Q: The target is the DUF4142 domain-containing protein from Flavobacterium, and the binder is a nanobody; each chain is numbered sequentially from its first residue.
Target sequence: MSPDVTASLDFNSLSSLNESNKKVIDISSIIYKQNKRIPNLDLILKVKEDHQENDRDLKELSKENLIVIPKPFYQLKLNKDSLRNKNSTKYLVKLMIREIDVQIDLLETIKDTTTNADFRSFAAKSSSTLKQNHEDLAMSFNL
Starting nanobody sequence: QVQLQESGGGLVQAGGSLRLSCAASGNTDSLNLMGWYRQAPGKEREFVAAIFSDGLIVYADSVKGRFTISRDNAKNTVYLQMNSLKPEDTAVYYCASRAKEYWGQGTQVTVSS

Predicted structure:
Amino acid sequence: MSPDVTASLDFNSLSSLNESNKKVIDISSIIYKQNKRIPNLDLILKVKEDHQENDRDLKELSKENLIVIPKPFYQLKLNKDSLRNKNSTKYLVKLMIREIDVQIDLLETIKDTTTNADFRSFAAKSSSTLKQNHEDLAMSFNL
Amino acid sequence: QVQLQESGGGLVQAGGSLRLSCAASGNTDSLNLMGWYRQAPGKEREFVAAIFSDGLIVYADSVKGRFTISRDNAKNTVYLQMNSLKPEDTAVYYCASRAKEYWGQGTQVTVSS
């Protein structure tokens, strides 16, 4: 057996991570625009800031490693009836948590497969932050 | 609250095949990833393969080309087809979802030379 092939960064995993990260930023912005007086708005803004930091870190690491991550192609698929419901914030937070869970799974996979120490460190730090985001959002919105 | 249960492990000769299953039960609507990890005696747990709900599949380099991961969404079950098994594949194989750290109890795979 000769599995000395060094595990490389999974380009598809980085692309999926980038897309999911931007979706959370978008959803958090929608929540903020809908109502600036909701309880726990400070938590929503903290989650947005954490994702903005991840976006900057990923861009910097990709540039330093000469990796081009394609721009994501997506449209948020939001249920319009749920957006008109007075529980629309809780609906949007559930969508955020789903995306956060996607990112955690991707980050743990990157951490477990990458041979790049900078990406491993980024994945470990980001996964820890996002696990906290999940816990805080779930507790604060009874999810 | 999700429970993960592995099955399909056993003893097989080198060059042989096994198919592992991981069934998820409970509140599975939030599961995005179902993946396989393994732990050999005296070693740290290592990643084997993962399949995401959007169809993204990732393999560890050591198993690429020999193992195939698939899922049956109707049954909330993920399969790991392991071909061309080597003694180095001997380990306890765990099914996992890392977002909430759900782990199965593990199934033993032993590959004899």
All structures here are models, and each verdict on binding is a computed estimate based on predicted interfaces, not a measurement. The first step is L56I. L56 sits in CDR2 and packs against the target's N12. What does the mutation do?

A: L56I is predicted to diminish binding, so the parent sequence keeps L56. The model gives I56 no reliable placement, so its contacts can't be read. Isoleucine is as greasy as leucine but branches closer to the backbone, so shape probably matters here more than hydrophobicity.

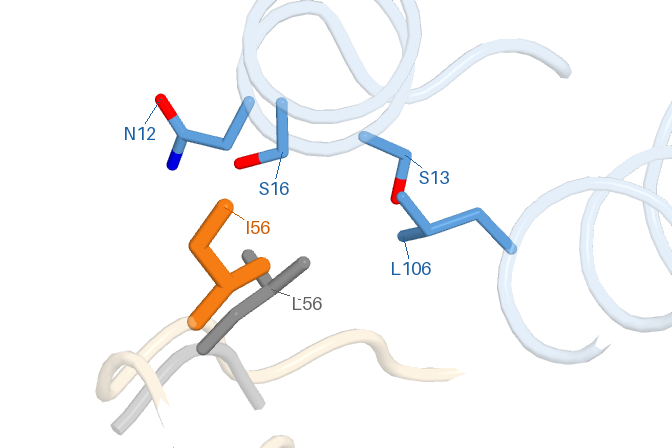
Close-up of L56I, with the old side chain in gray, the new one in orange and the target's N12, S13, S16 and L106 in blue. Each close-up shows one of several predicted models, with close polar atoms joined by dashes; only those that persist from model to model count as bonds in the text.

Q: Next is F52Q, also in CDR2. The parent's F52 lays its ring against D105 and L106 of the target. How does glutamine fare there?

A: It scores below the parent sequence, which stays unchanged. Q52 has no dependable position in the model, so no replacement contacts can be named. A likely reason is that glutamine swaps an aromatic ring for a polar chain, giving up hydrophobic contact with L106.

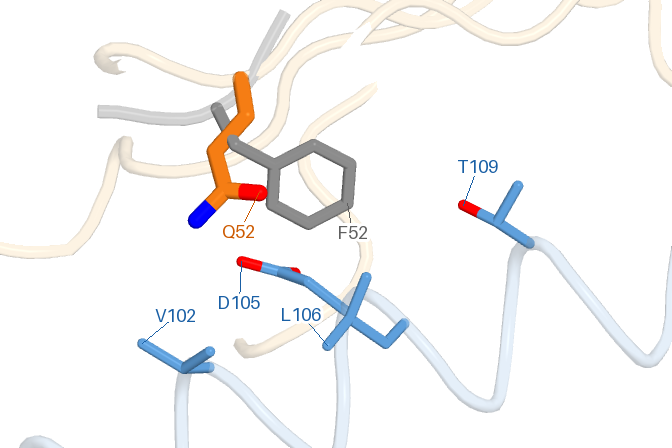
Close-up of F52Q, with the target's V102, D105, L106 and T109.

Q: The third step returns to position 56 with L56V. The leucine still rests on the target's N12, and valine is a shorter hydrophobic residue. Does that work?

A: L56V is a poorer predicted binder than the parent sequence, so leucine remains. The valine's contacts are too uncertain to describe. Valine is both smaller than leucine and branched near the backbone, so it probably can't fill the same space.

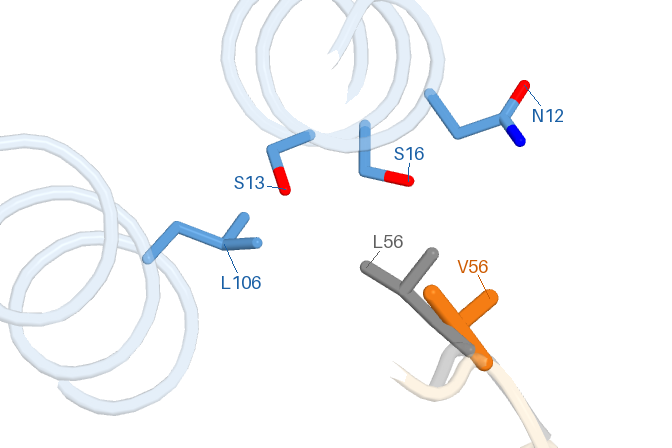
Close-up of L56V, modelled in the earlier design's pose, with the target's N12, S13, S16 and L106.

Q: Now L33R, in CDR1. L33 packs on the target's D105, an acidic residue, and the mutation brings in a long, positively charged side chain. What follows?

A: Almost nothing changes: L33R scores level with the parent sequence and isn't carried forward. R33 still packs on D105 and adds a hydrogen bond to the target's T109, while the binder's Y37 now packs on D112. Perhaps these polar gains merely offset the loss of a greasy side chain.

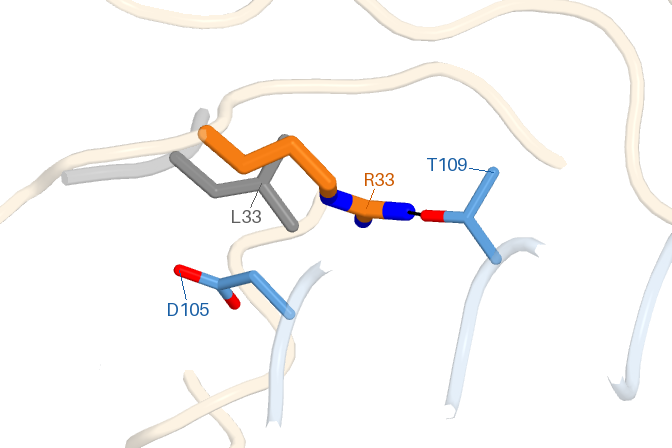
Close-up of L33R, with the target's D105 and T109.

Q: With L33 still in place, the fifth step is F52V. The phenylalanine covers the target's D105 and L106; valine keeps the hydrophobic character but has no ring. Is that enough?

A: No, F52V is predicted to diminish binding, and F52 stays in the parent sequence. Where V52 would settle is unclear from the model. Since valine is hydrophobic too, the likely shortfall is size: it can cover less of the surface than a phenylalanine ring.

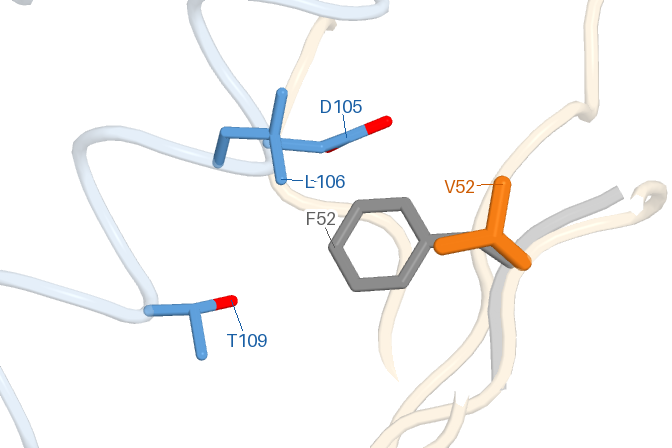
Close-up of F52V, modelled in the earlier design's pose, with the target's D105, L106 and T109.

Q: The next mutation is S97K, at the start of CDR3. S97 only grazes the target's D105, so a lysine there would put a positive charge near a negative one. Does the charge pay off?

A: It doesn't seem to. S97K scores below the parent sequence, and serine is retained. The model shows no trustworthy contact for K97, so a salt bridge to D105 can't be claimed. Lysine is much larger than serine, and one possibility is that the loop has little room for it.

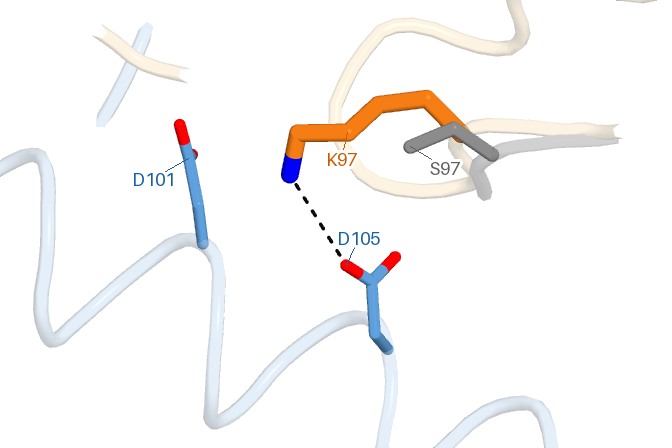
Close-up of S97K, with the target's D101 and D105.

Q: Step seven is R98I, one residue along in CDR3. The binder's R98 has a busy role: its side chain forms salt bridges with the target's E108 and D112 and packs on E108, its backbone hydrogen-bonds to D105, and the target's K111, also positive, lies close by. What happens when the charge goes?

A: R98I is a poorer predicted binder, so the arginine stays in the parent sequence. I98 isn't placed with confidence. The simplest inference is electrostatic: isoleucine can't form salt bridges, so E108 and D112 lose their charged partner. Relief from the nearby K111 evidently doesn't make up for that in the prediction.

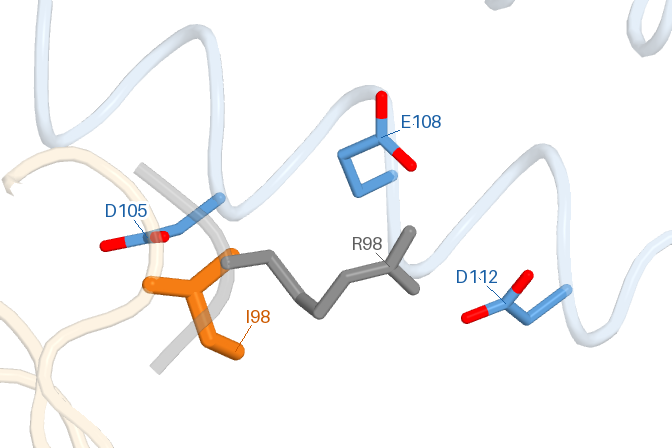
Close-up of R98I, with the target's D105, E108 and D112.

Q: Position 52 comes up again with F52A. This removes nearly the whole side chain that packs on the target's D105 and L106. How does it score?

A: Below the parent sequence, which keeps its phenylalanine. No firm contacts can be assigned to A52. Alanine is too small to replace the ring's coverage, which probably explains the drop and agrees with the result for valine.

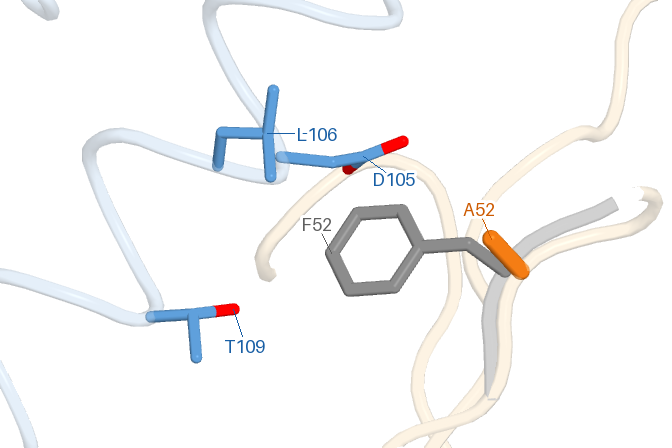
Close-up of F52A, modelled in the earlier design's pose, with the target's D105, L106 and T109.

Q: The ninth step is I57N, near the end of CDR2. I57 does little at the interface, making only marginal contact with the target's D10. Can asparagine take its place?

A: I57N is predicted to diminish binding, so I57 remains. N57 has no clear position against the target. With so little contact to lose, the interface doesn't explain the result; perhaps the hydrophobic isoleucine helps hold the CDR2 loop in shape.

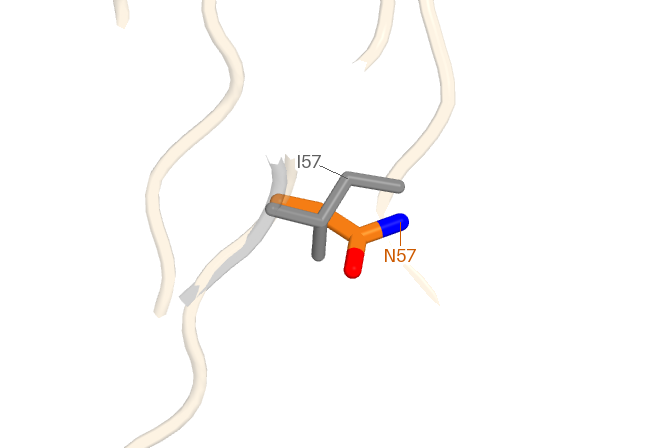
Close-up of I57N, modelled in the earlier design's pose, with no target residue close enough to be drawn.

Q: Now A99W, in the middle of CDR3. The small A99 packs on the target's D101 and I104, and its backbone hydrogen-bonds to D105. Tryptophan is the largest side chain available. What does it do?

A: A99W is a better predicted binder, and it becomes part of the parent sequence. W99 packs on I104, D105, K131 and H134, and its backbone keeps the hydrogen bond to D105. The neighboring R98 of the binder loses its own backbone bond to D105. The broad aromatic surface probably more than repays that loss by reaching target residues that alanine can't.

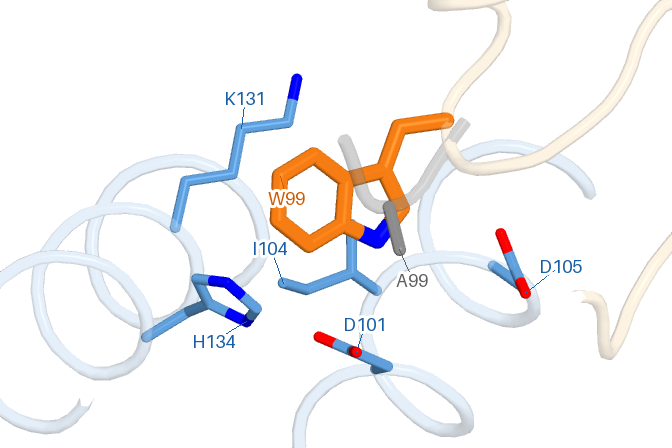
Close-up of A99W, with the target's D101, I104, D105, K131 and H134.

Q: The parent sequence now carries W99, and the next mutation is W99Q. It replaces a ring system packed on the target's I104, D105, K131 and H134 with a polar chain of middling size. Does the position accept it?

A: W99Q scores far below the parent sequence, so tryptophan stays. The model can't settle Q99 into a definite set of contacts. Glutamine has neither the bulk nor the aromatic surface of tryptophan, which is the likeliest reason for so large a fall.

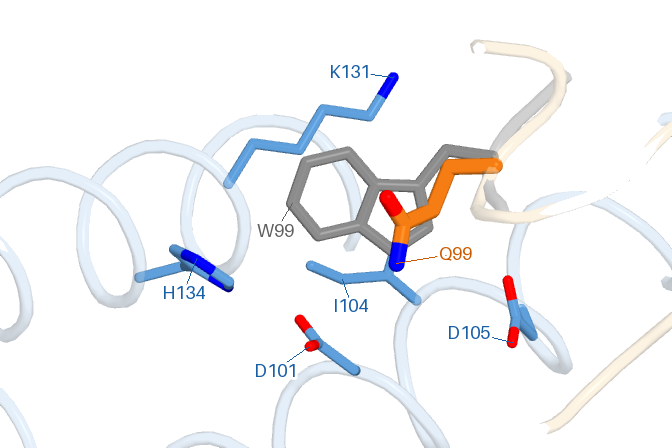
Close-up of W99Q, with the target's D101, I104, D105, K131 and H134.

Q: Step twelve is F52Y, a conservative change in CDR2. F52 packs on the target's D105 and L106, and tyrosine keeps the ring while adding a hydroxyl group. Is that tolerated?

A: It is a far poorer predicted binder, and F52 stays. Y52 has no well-defined contacts in the model. As the ring itself is preserved, the added hydroxyl is the likely problem, being both extra bulk and a polar group at a hydrophobic contact.

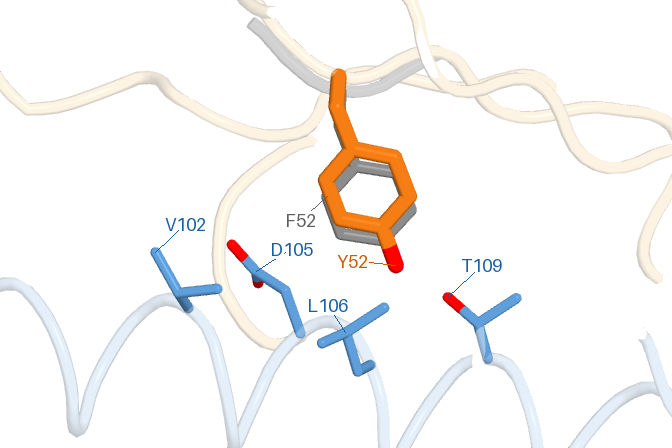
Close-up of F52Y, modelled in the earlier design's pose, with the target's V102, D105, L106 and T109.

Q: I57Y follows. In the current parent sequence I57 makes no steady contact with the target at all. Could a large aromatic residue reach across?

A: Barely: I57Y is predicted to diminish binding, and Y57 does no more than brush the target's D10. The parent sequence is unchanged. The contacts don't account for the loss, though a bulky ring may disturb the loop around it.

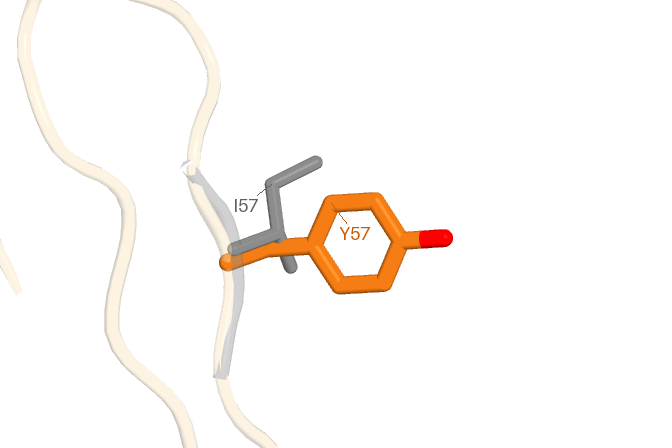
Close-up of I57Y, with no target residue close enough to be drawn.

Q: The next mutation is W99I. W99 still covers the target's I104, D105, K131 and H134, and isoleucine is hydrophobic but much smaller and not aromatic. What is the result?

A: W99I scores far below the parent sequence, which keeps W99. The predicted position of I99 is too uncertain to give contacts. Set beside the glutamine result, this suggests that hydrophobicity alone isn't enough, and that the size and flat rings of tryptophan matter.

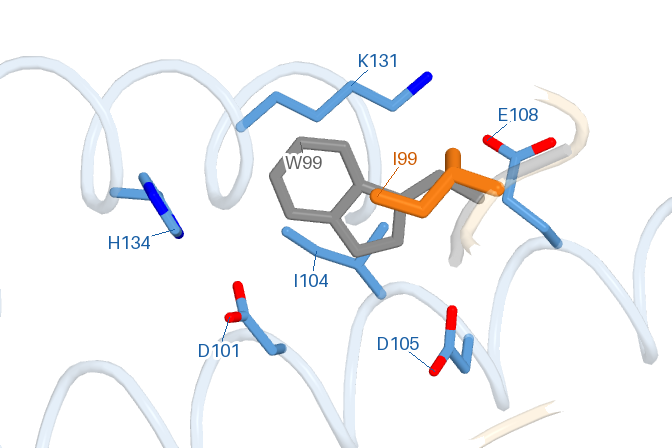
Close-up of W99I, with the target's D101, I104, D105, E108, K131 and H134.

Q: I57A is next, trimming a CDR2 side chain that has no steady target contact. Is anything lost?

A: A great deal, according to the prediction: I57A is a far poorer predicted binder, and isoleucine is retained. A57 gains no identifiable contact. Again the interface itself offers no explanation, so an indirect role for I57 in supporting the loop remains only a guess.

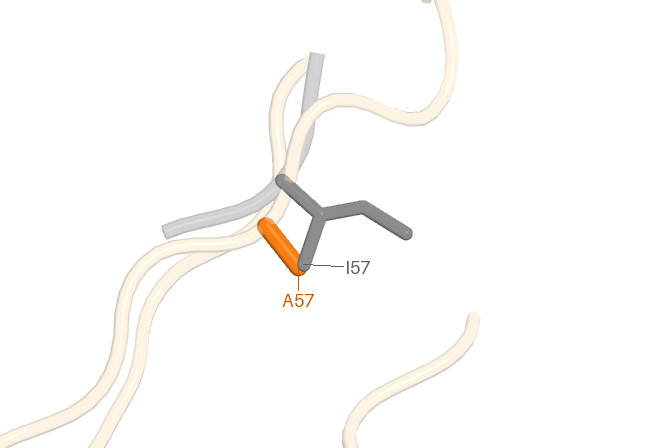
Close-up of I57A, with no target residue close enough to be drawn.

Q: Step sixteen moves to CDR1 with N32T. N32 hydrogen-bonds to the target's D105. Threonine is also able to hydrogen-bond, but it is a little smaller and carries a methyl group. How does it compare?

A: N32T is predicted to boost binding, and T32 joins W99 in the parent sequence. T32 keeps the hydrogen bond to D105 and packs on the target's R98, D101 and V102. The backbones of the binder's D29 and L31 also gain hydrogen bonds to the target's R98, while the binder's R98 loses a salt bridge with the target's D101. Threonine's mix of hydroxyl and methyl groups probably suits a spot that has both polar and hydrophobic neighbors.

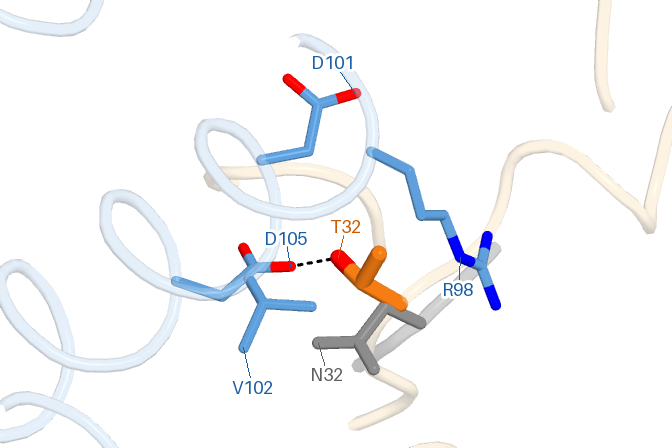
Close-up of N32T, with the target's R98, D101, V102 and D105.

Q: L56I now returns, this time in a parent sequence with T32 and W99. L56 still packs on the target's N12. Does the new background change the answer?

A: The direction is the same and the penalty larger: L56I scores far below the parent sequence, so L56 stays. I56 again lacks a reliable placement. The repeat supports the idea that leucine's particular shape is what fits here, though the contacts don't show why the loss is greater.

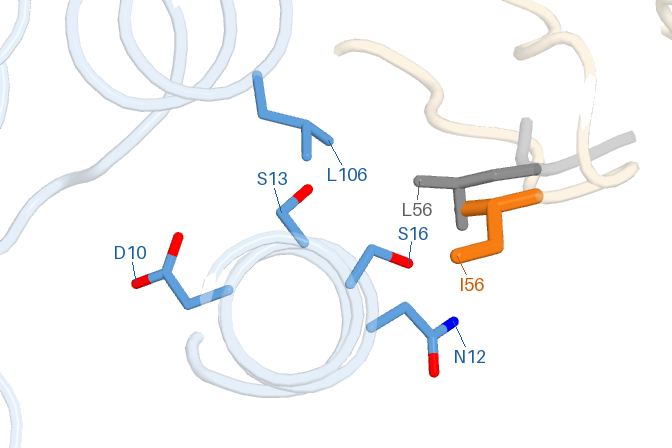
Close-up of L56I in the later parent sequence, with the target's D10, N12, S13, S16 and L106.

Q: The next step is D54I, in CDR2. D54 hardly meets the target, just skimming S16. The mutation trades a negative charge for a branched hydrophobic side chain. What does that bring?

A: D54I is a better predicted binder and is carried forward. I54 packs on the target's V102, a contact the aspartate didn't make. Elsewhere W99 picks up packing on D101 and E108 and gives up H134. The likely gain is a hydrophobic pairing with V102 where a charged group had contributed little.

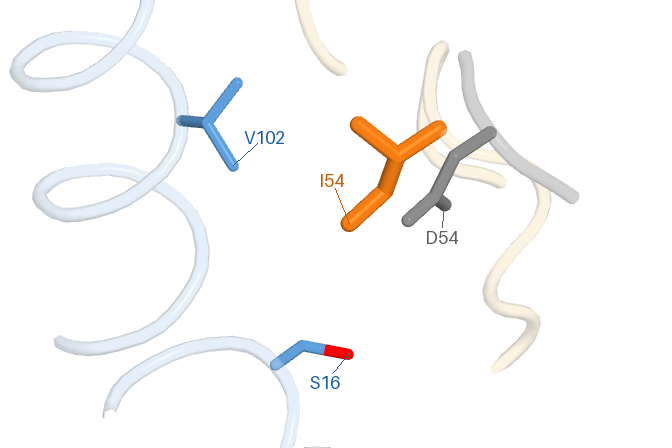
Close-up of D54I, with the target's S16 and V102.

Q: Where does that leave the design?

A: That was the last step, and the best design is the parent sequence with A99W, N32T and D54I together. It is a far better predicted binder than the starting nanobody, and its modelled interface is confident.
Final nanobody sequence: QVQLQESGGGLVQAGGSLRLSCAASGNTDSLTLMGWYRQAPGKEREFVAAIFSIGLIVYADSVKGRFTISRDNAKNTVYLQMNSLKPEDTAVYYCASRWKEYWGQGTQVTVSS

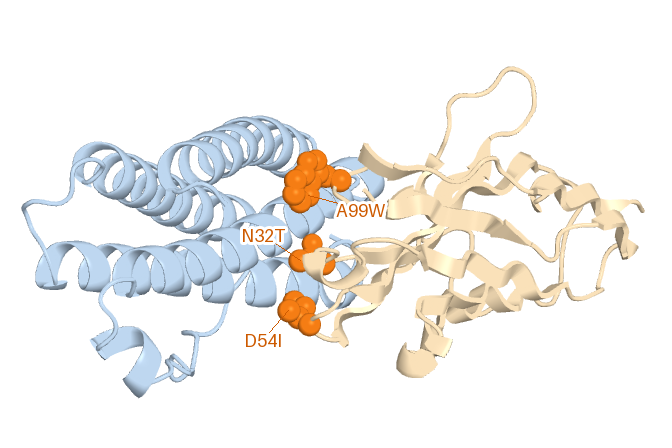
The whole final complex, with the target in pale blue, the binder in pale orange and the side chains that differ from the start shown as orange spheres.

Q: What does this target want from a binder?

A: It presents a helical surface where acidic residues, D101, D105, E108 and D112, lie among hydrophobic ones such as V102, I104 and L106. The predictions favor a binder that answers both.

In CDR3, position 99 carries much of the interface and calls for a large aromatic side chain. Tryptophan outscores alanine, and replacing it with glutamine or isoleucine is costly. Beside it, positive charge looks useful: R98I scores poorly in the starting design, and in the final model the binder's K100 forms salt bridges with E108 and D112. K100 was never varied, though, and S97K shows that adding a positive charge nearby isn't enough by itself.

In CDR2, position 52 favors phenylalanine over every alternative tried, whether smaller, polar or simply hydroxylated. Position 56 favors leucine over isoleucine and valine. Position 54 favors isoleucine over aspartate, probably for its contact with V102. Position 57 is best left as isoleucine, although its value can't be read from target contacts.

In CDR1, threonine at position 32 is favored over asparagine, combining a hydrogen bond to D105 with closer packing. Position 33 is more forgiving, with leucine and arginine scoring about the same.

What the predictions advise against is shrinking the aromatic residues at 52 and 99, putting polar groups at 52, and assuming that similar hydrophobic residues are interchangeable at 56.